# Mutational analysis of a minibinder against an OmpA-like domain

The starting design is an 89-residue helical minibinder that lays its first two helices against an OmpA-like domain-containing protein. All structures and binding effects described here come from computation, not experiment.

Target: MSTDGRFRMNLPSEQGVTEANKAFLAKRVVHFDYDSSDLSNDDYQTLQAHAQFLIANANSKVALTGHTDERGTREYNMALGERRAKAVESYLITNGVKANQLEAVSYGKEMPINAGHDEAAWKENRRVEINYEAVPPLLK

Starting design: MSEELEEFIESLAELAAFAYKRLKDNELKAIFHIDNFLKKNKIGSKLEQEEREEIVEEVKEAYERGSSLSREELKERFRKRYIELFERR

Folding the sequences together gives this model.
């Protein structure tokens, strides 16, 4: 039995971290256009880097949280946020990540990162966050 | 009731309704989802740990009842609970 105890489950790992993917692993968010759950080319590079890391680290866990801007009903946005989080989850699974390493949930418009009422704020809020709950990438 | 408080109650009710509909097979995930919101919300983060736990227990009770409560009933429950917590200060 390891004497390092329960804290080893959260220790960062450099397994699967390369010079080529470090910059993408540092990105913990992907963004969306209005009323869309489509991913951009930069988003695919970010997600591919996280997929490589998650595959290399079977004990790493991620919560994918979906978010929207303020326009529309709360219920509509809960559904949209969930679709966004599920789209990211599906991409990661298709690229070889195990389902038990991922949890997709929605916050709809209920957790804005920018409370403003203009396009600049809305662009920031239309997102899926990649939240490592165990074993995050070690980035130096 | 202030706009900020009403928004907090609206958000909490929406997240509780979501938890029942979409997280019904995983109570711990539902609890974590609500607790994370409380810790990061402008109003929720000002609550004491014990007070946040009381709100989480209200969500848990609604969860166990199988989500027969309407959105308005959830709002009334959370509004009442928050007022009770505030009055104890």
């Amino acid at each position: 039995m390891s004497t390092d105890g329960r804290f080893r489950m959260n220790l960062p790992s450099e397994q699967g971290v390369t010079e080529a993917n470090k910059a993408f692993l540092a990105k913990r968010v992907v963004h969306f256009d209005y009323d869309s759950s489509d991913l951009s080319n930069d988003d695919y590079q970010t997600l591919q880097a996280h997929a490589q890391f998650l595959i290399a680290n079977a004990n790493s866990k991620v919560a994918l949280t979906g978010h929207t801007d303020e326009r529309g009903t709360r219920e509509y946005n809960m559904a949209l946020g969930e679709r966004r989080a599920k789209a990211v989850e599906s991409y990661l699974i298709t690229n070889g990540v195990k389902a038990n390493q991922l949890e997709a949930v929605s916050y709809g418009k209920e957790m804005p990162i920018n409370a403003g009422h203009d396009e600049a704020a809305w662009k920031e809020n239309r997102r899926v966050e990649i939240n490592y709950e165990a074993v995050p990438p070690l980035l130096k | 009731m202030s706009e900020e408080l009403e928004e907090f109650i609206e958000s909490l009710a929406e997240l509780a309704a979501f938890a029942y509909k979409r997280l019904k097979d995983n109570e711990l995930k539902a609890i974590f989802h609500i607790d994370n919101f409380l810790k990061k919300n402008k109003i929720g983060s000002k609550l004491e740990q014990e007070e946040r736990e009381e709100i989480v227990e209200e969500v848990k009770e609604a969860y166990e009842r199988g989500s027969s409560l309407s959105r308005e009933e959830l709002k009334e429950r959370f509004r009442k609970r928050y007022i009770e917590l505030f009055e104890r200060r």

Binder helix 1 runs past target Arg74, Met78 and Glu82, which are helical, and the loop residue Glu110. Binder helix 2 covers the target strand from Glu103 to Ser106, along with loop residues Tyr107 and Met111. Each mutant is made from, and compared with, the best design so far, called the parent sequence.

## 1. p.Glu7Gly, p.Leu15Lys and p.Arg22Thr

With p.Glu7Gly, p.Leu15Lys and p.Arg22Thr, predicted binding weakens sharply. In the parent's helix 1, Glu7 and Arg22 form salt bridges with target Arg74 and Glu82, while Leu15 packs against target Met78, Tyr107 and Glu110. The mutant cannot be placed reliably. Losing the charge pairs and burying a lysine could both contribute. The parent is retained.

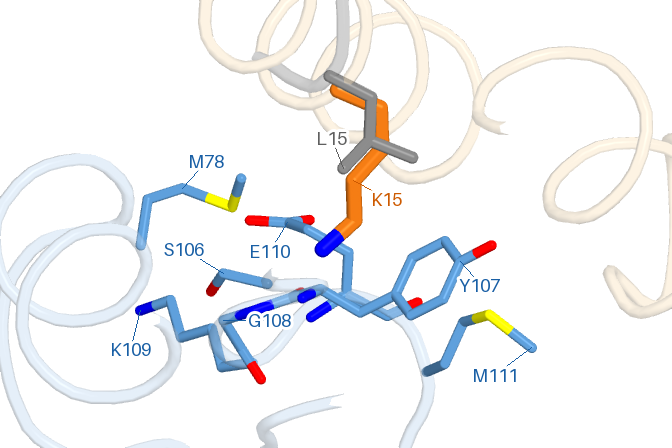
Mutation p.Leu15Lys, overlaid on the parent's pose near target Met78, Tyr107 and Glu110, with the old side chain gray, the new one orange and target residues blue. Only one of the repeated predictions is pictured each time, with dashes for its possible hydrogen bonds; the description keeps to bonds found in a majority of the models.

## 2. p.Phe18Tyr

The p.Phe18Tyr mutant is predicted to bind more strongly than its parent. In helix 1, Phe18 rests on target Met78, Glu82 and Ser106. Tyrosine keeps the Met78 and Ser106 packing and adds a hydrogen bond to the Ser106 backbone, while binder His33 gains one to target Tyr107. The hydroxyl probably helps anchor an already well-placed ring. This mutant becomes the parent sequence.

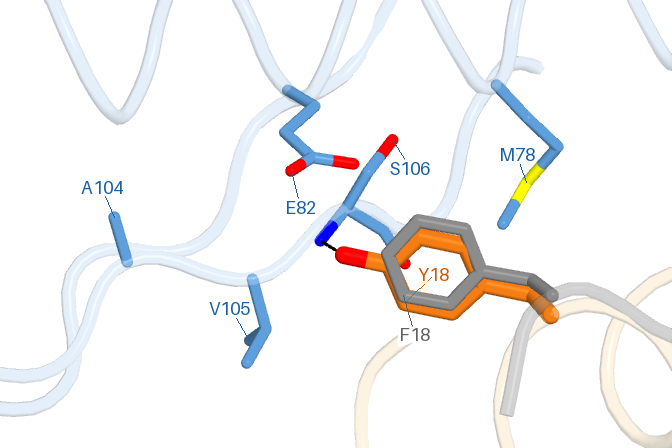
Mutation p.Phe18Tyr beside target Met78, Glu82 and Ser106.

## 3. p.Lys29Val

The p.Lys29Val complex is modelled to be about as tight as the parent's. Valine, in helix 2, still touches target Glu103 but gives up lysine's salt bridges to Glu103 and Glu133. New packing of binder Phe32 on target Glu133 may compensate, or those bridges may be worth little. The mutation is not kept.

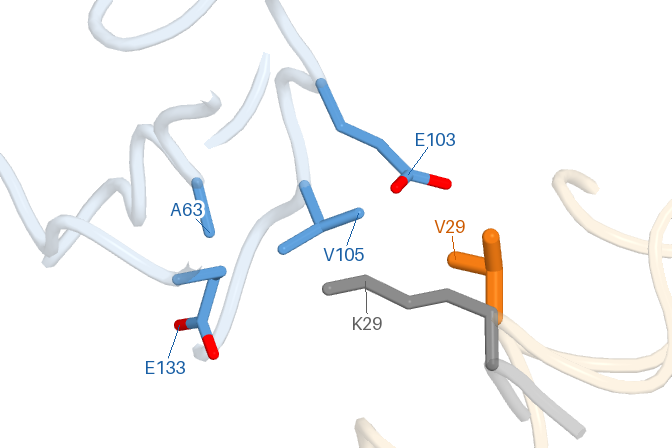
Mutation p.Lys29Val near target Glu103 and Glu133.

## 4. p.Leu23Tyr and p.Lys29Arg

For p.Leu23Tyr with p.Lys29Arg, predicted binding is up. Leu23, in the loop after helix 1, only grazes target Glu103 and Val105, whereas tyrosine packs on both and hydrogen-bonds to Glu103. Arg29 preserves the salt bridges to target Glu103 and Glu133, although binder Arg22 loses its bridge to target Glu82. Tyrosine's reach is a plausible explanation, but neither mutation is tested alone. Both are carried forward.

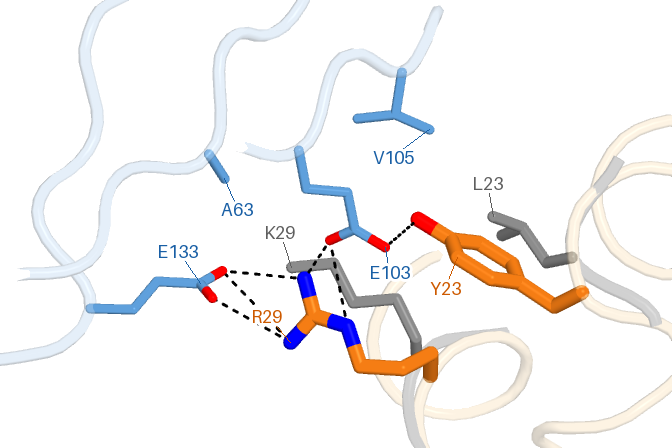
Mutations p.Leu23Tyr and p.Lys29Arg near target Glu103, Val105 and Glu133.

## 5. p.His33Ser

Following p.His33Ser, computed affinity decreases. From helix 2, His33 packs on target Val105 and Tyr107 and hydrogen-bonds to Tyr107 and the Ser106 backbone. Serine keeps only the bond from its own backbone to Tyr107, and binder Tyr23 loses hold of target Glu103. In this background, the smaller residue appears to leave the site underfilled. The parent stands.

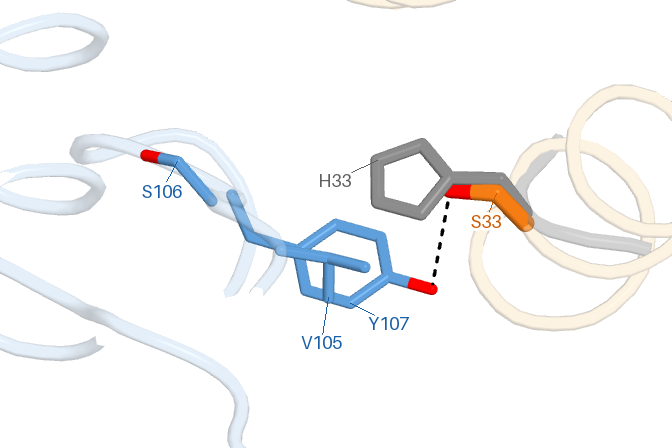
Mutation p.His33Ser beside target Val105, Ser106 and Tyr107.

## 6. p.Leu15Asn

With p.Leu15Asn, modelled binding weakens. Asparagine still meets target Glu110 but loses leucine's packing on Met78 and Tyr107. A polar amide is probably a poor match for these largely nonpolar side chains. Leucine is retained.

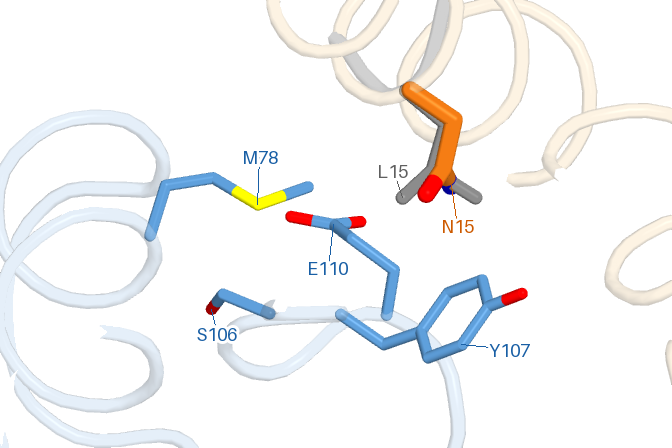
Mutation p.Leu15Asn among target Met78, Tyr107 and Glu110.

## 7. p.Arg22Lys, p.His33Ser and p.Asn36Phe

Built from the parent sequence, the mutant carrying p.Arg22Lys, p.His33Ser and p.Asn36Phe is the stronger predicted binder. In helix 2, Phe36 trades asparagine's hydrogen bond to target Tyr107 for broad packing across Thr65, Tyr107, Met111 and Asn131. Lys22 keeps arginine's bond to the target Ala104 backbone, packs on Val105 and pairs with Glu82, despite the nearby positive charge of target Lys86.

Ser33 again retains only its backbone bond. Since that mutation is unfavorable alone, the other two probably outweigh or accommodate it, though their shares are unknown. All three enter the parent sequence.

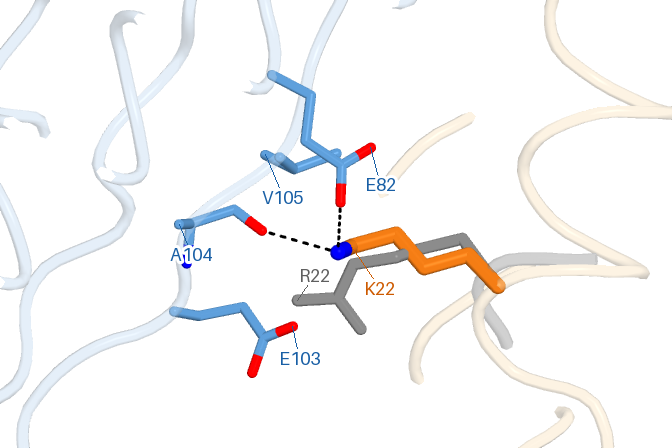
Mutation p.Arg22Lys near target Glu82, Ala104 and Val105.

## 8. p.Glu10Ile

The p.Glu10Ile complex is predicted to be less tight than the parent's. Glu10, in helix 1, now only brushes target Arg74. Isoleucine packs against that arginine, but binder Ser11 loses its hydrogen bond to it. The added packing may not repay the loss of this bond and of a nearby negative charge. The mutation is dropped.

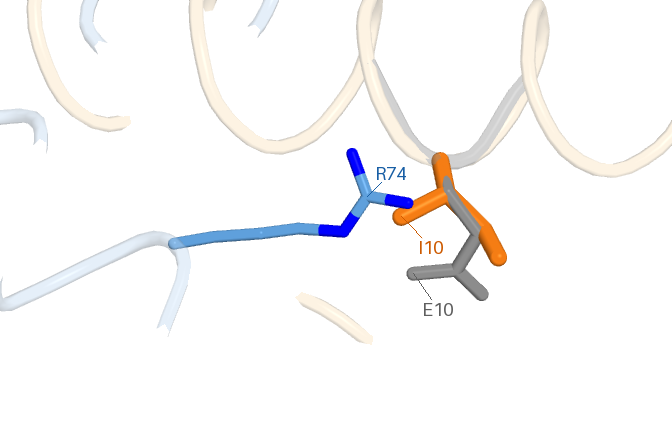
Mutation p.Glu10Ile beside target Arg74.

## 9. p.Tyr18Met

For p.Tyr18Met, computed binding is down. In the current parent, Tyr18 packs on target Met78, Glu82, Val105 and Ser106 and hydrogen-bonds to Glu82 and the Ser106 backbone. Methionine keeps only the Met78 contact, suggesting that a flexible chain cannot replace the ring and its hydroxyl. Tyrosine stays.

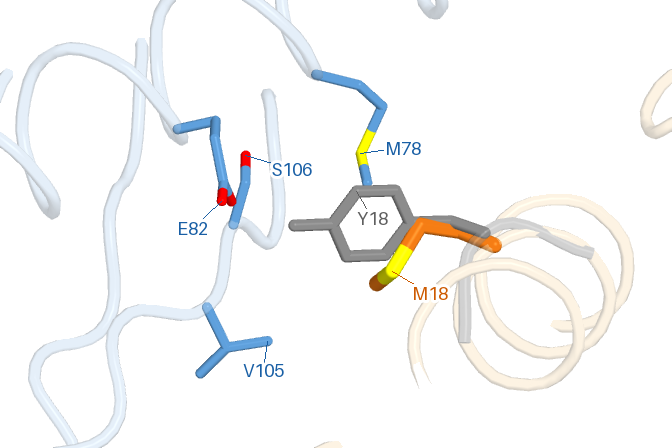
Mutation p.Tyr18Met among target Met78, Glu82, Val105 and Ser106.

## 10. p.Glu10Asp, p.Leu15Val and p.Ser33His

Following p.Glu10Asp, p.Leu15Val and p.Ser33His, predicted affinity falls. Asp10 forms a salt bridge with target Arg74, and His33 regains its contacts along target Val105 to Tyr107. However, the shorter Val15 no longer reaches target Met78, and binder Phe36 loses target Thr65 and Asn131. The lost packing may outweigh the gains, but no single mutation can be blamed. None is kept.

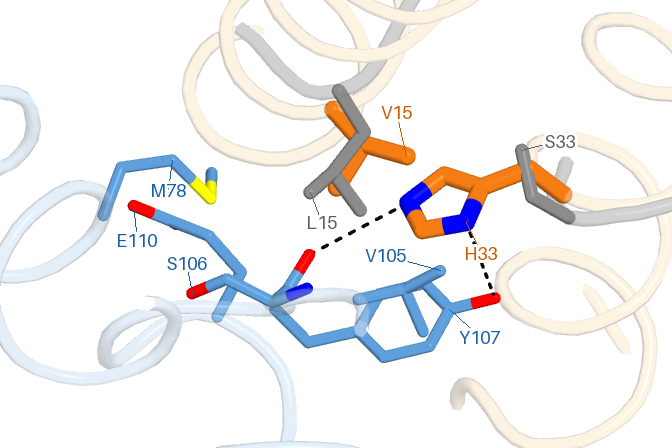
Mutations p.Leu15Val and p.Ser33His near target Met78, Val105, Ser106 and Tyr107.

## 11. p.Ser11Trp

With p.Ser11Trp, predicted binding deteriorates greatly. Ser11, in helix 1, sits against target Glu110 and hydrogen-bonds to both it and Arg74. The mutant yields no dependable model of the complex, plausibly because tryptophan is too bulky for this close polar site. Serine is retained.

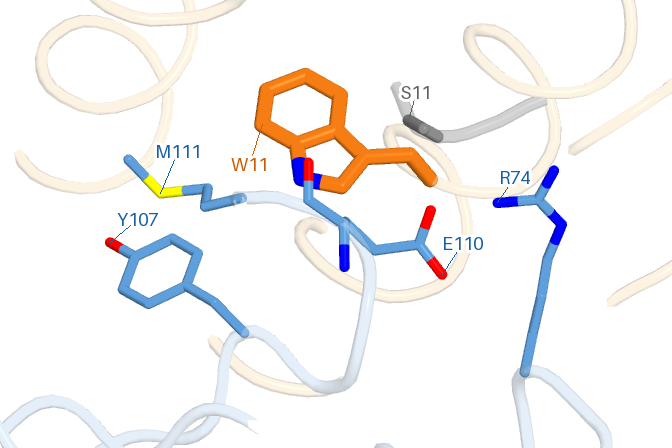
Mutation p.Ser11Trp, overlaid on the parent's pose near target Arg74 and Glu110.

## 12. p.Glu10Trp, p.Ser11Tyr and p.Phe36Ile

The mutant combining p.Glu10Trp, p.Ser11Tyr and p.Phe36Ile is by far the weaker predicted binder compared with its parent. It puts bulky rings where glutamate and serine faced target Arg74 and removes the ring spanning target Thr65, Tyr107, Met111 and Asn131. Its placement is uncertain, so crowding at binder position 11, as suspected for tryptophan, is only one possible cause. The parent stands.

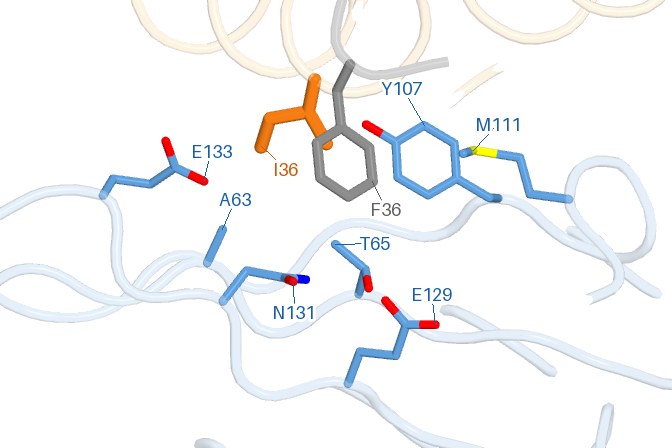
Mutation p.Phe36Ile near target Thr65, Tyr107, Met111 and Asn131.

## 13. p.Lys22Phe, p.Tyr23Asn and p.Lys40Phe

With p.Lys22Phe, p.Tyr23Asn and p.Lys40Phe, the complex is modelled to be much less tight. Neither Phe22 nor Asn23 holds a stable contact, so their predecessors' links to target Glu82, Glu103, Ala104 and Val105 disappear. In helix 2, Phe40 only skims target Met111, on which lysine packed. Binder Tyr18 also loses its bond to the target Ser106 backbone. These combined losses probably explain the decline, and the mutant is discarded.

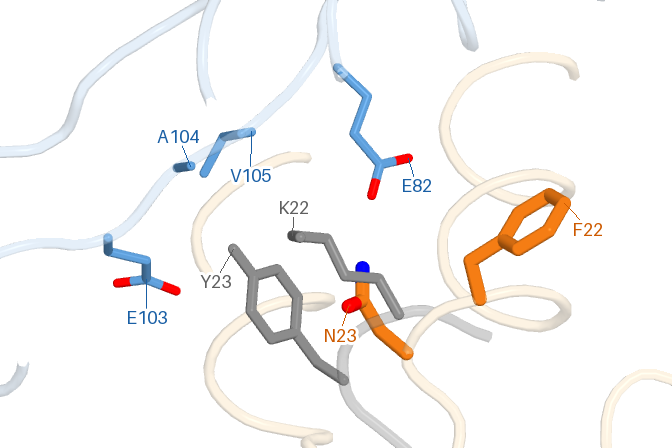
Mutations p.Lys22Phe and p.Tyr23Asn near target Glu82, Glu103, Ala104 and Val105.

## 14. p.Tyr18Met and p.Phe37Leu

For p.Tyr18Met with p.Phe37Leu, predicted binding is sharply down. Phe37, in helix 2 of the parent, packs on target Glu110 and Met111. The mutant lacks a trustworthy binding position and fares worse than p.Tyr18Met alone, suggesting that removing this second ring adds to the cost. Both aromatics stay.

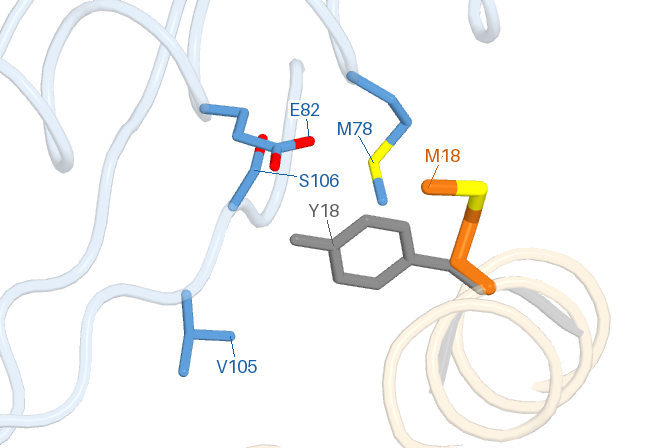
Mutation p.Tyr18Met near target Met78, Glu82, Val105 and Ser106.

## 15. p.Glu10Ala, p.Leu15Met and p.Tyr23Ile

Following p.Glu10Ala, p.Leu15Met and p.Tyr23Ile, computed affinity drops steeply. Ala10, like glutamate, hardly meets target Arg74. Met15 keeps target Tyr107 and Glu110 but misses Met78, and Ile23 loses tyrosine's grip on target Glu103. Binder Tyr18 also releases target Glu82, so the loosening appears to extend beyond the mutated sites. The parent is unchanged.

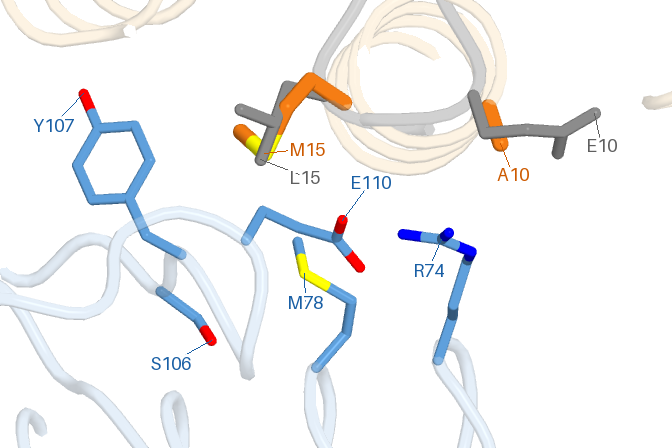
Mutations p.Leu15Met and p.Glu10Ala near target Arg74, Met78, Tyr107 and Glu110.

## 16. p.Glu14Leu and p.Phe37Gly

With p.Glu14Leu and p.Phe37Gly, modelled binding weakens greatly. In helix 1, Leu14 keeps glutamate's packing on target Arg74 and Met78 and adds Glu110. Gly37 makes only marginal contact, and binder Phe36 and Lys40 both lose target Met111, although Lys40 pairs with target Glu129. Glycine may hollow out this patch and destabilize helix 2, but the lost charge at binder position 14 could also matter. Neither mutation is kept.

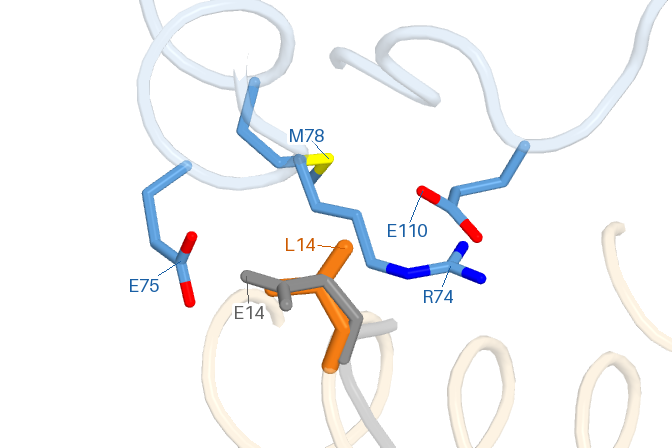
Mutation p.Glu14Leu among target Arg74, Met78 and Glu110.

## 17. p.Glu7Lys, p.Ser11Pro and p.Phe37Tyr

The mutant with p.Glu7Lys, p.Ser11Pro and p.Phe37Tyr is predicted to bind far more weakly than its parent. No convincing arrangement emerges, so any explanation is tentative. Lys7 replaces a salt-bridge partner of target Arg74 with a like charge, Pro11 removes a hydrogen-bonding hydroxyl and may distort helix 1, and Tyr37 adds polarity to the ring that rested on target Met111. The parent is retained.

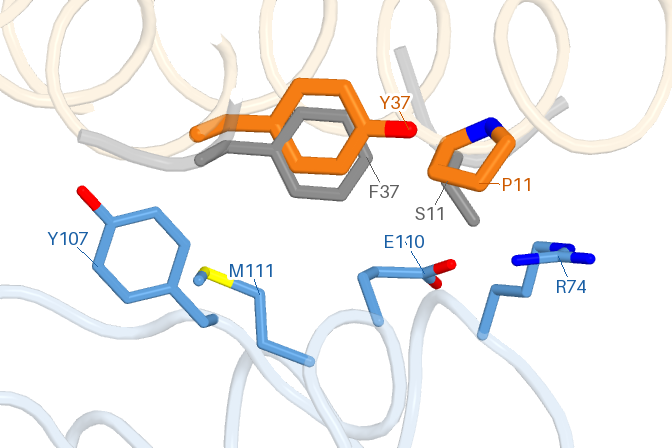
Mutations p.Phe37Tyr and p.Ser11Pro near target Arg74, Glu110 and Met111.

## The resulting design

Mutant 7 is the best overall, with a confidently modelled interface and far stronger predicted binding than the starting design. It carries p.Phe18Tyr, p.Arg22Lys, p.Leu23Tyr, p.Lys29Arg, p.His33Ser and p.Asn36Phe.

Final design: MSEELEEFIESLAELAAYAYKKYKDNELRAIFSIDFFLKKNKIGSKLEQEEREEIVEEVKEAYERGSSLSREELKERFRKRYIELFERR

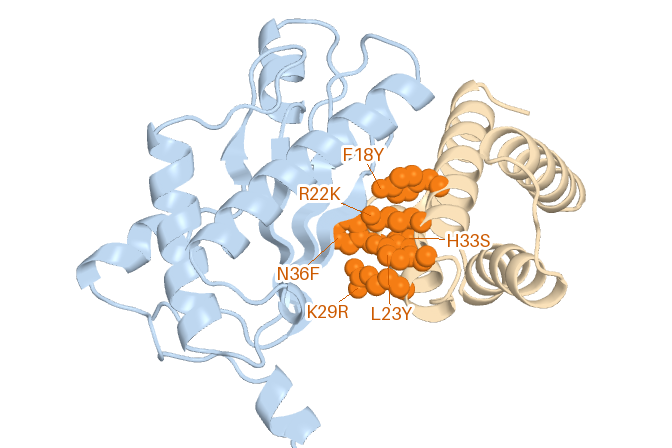
The final complex, with the target pale blue, the binder pale orange and side chains that differ from the start as orange spheres.

## What the predictions favor

On binder helix 1, the clearest preferences come from single mutations. The predictions favor a small polar Ser11 between target Arg74 and Glu110, a nonpolar Leu15 reaching target Met78 and Tyr107, and Tyr18, which combines packing with hydrogen bonds to target Glu82 and the Ser106 backbone. Acidic residues at binder positions 7 and 10 appear to suit target Arg74.

Evidence elsewhere comes mostly from combined mutations. It favors a positive residue at binder position 22 facing target Glu82, Tyr23 against target Glu103, and phenylalanines at binder positions 36 and 37 around target Met111. Binder position 29 tolerates losing its charge, while serine at 33 succeeds only alongside Lys22 and Phe36.

The predictions argue against bulk at binder position 11, polar or shorter residues at 15, and removing the rings at 18, 23, 36 or 37. Glycine or proline within the contacting helices occurs only in mutants with much weaker predicted binding, although neither is tested alone.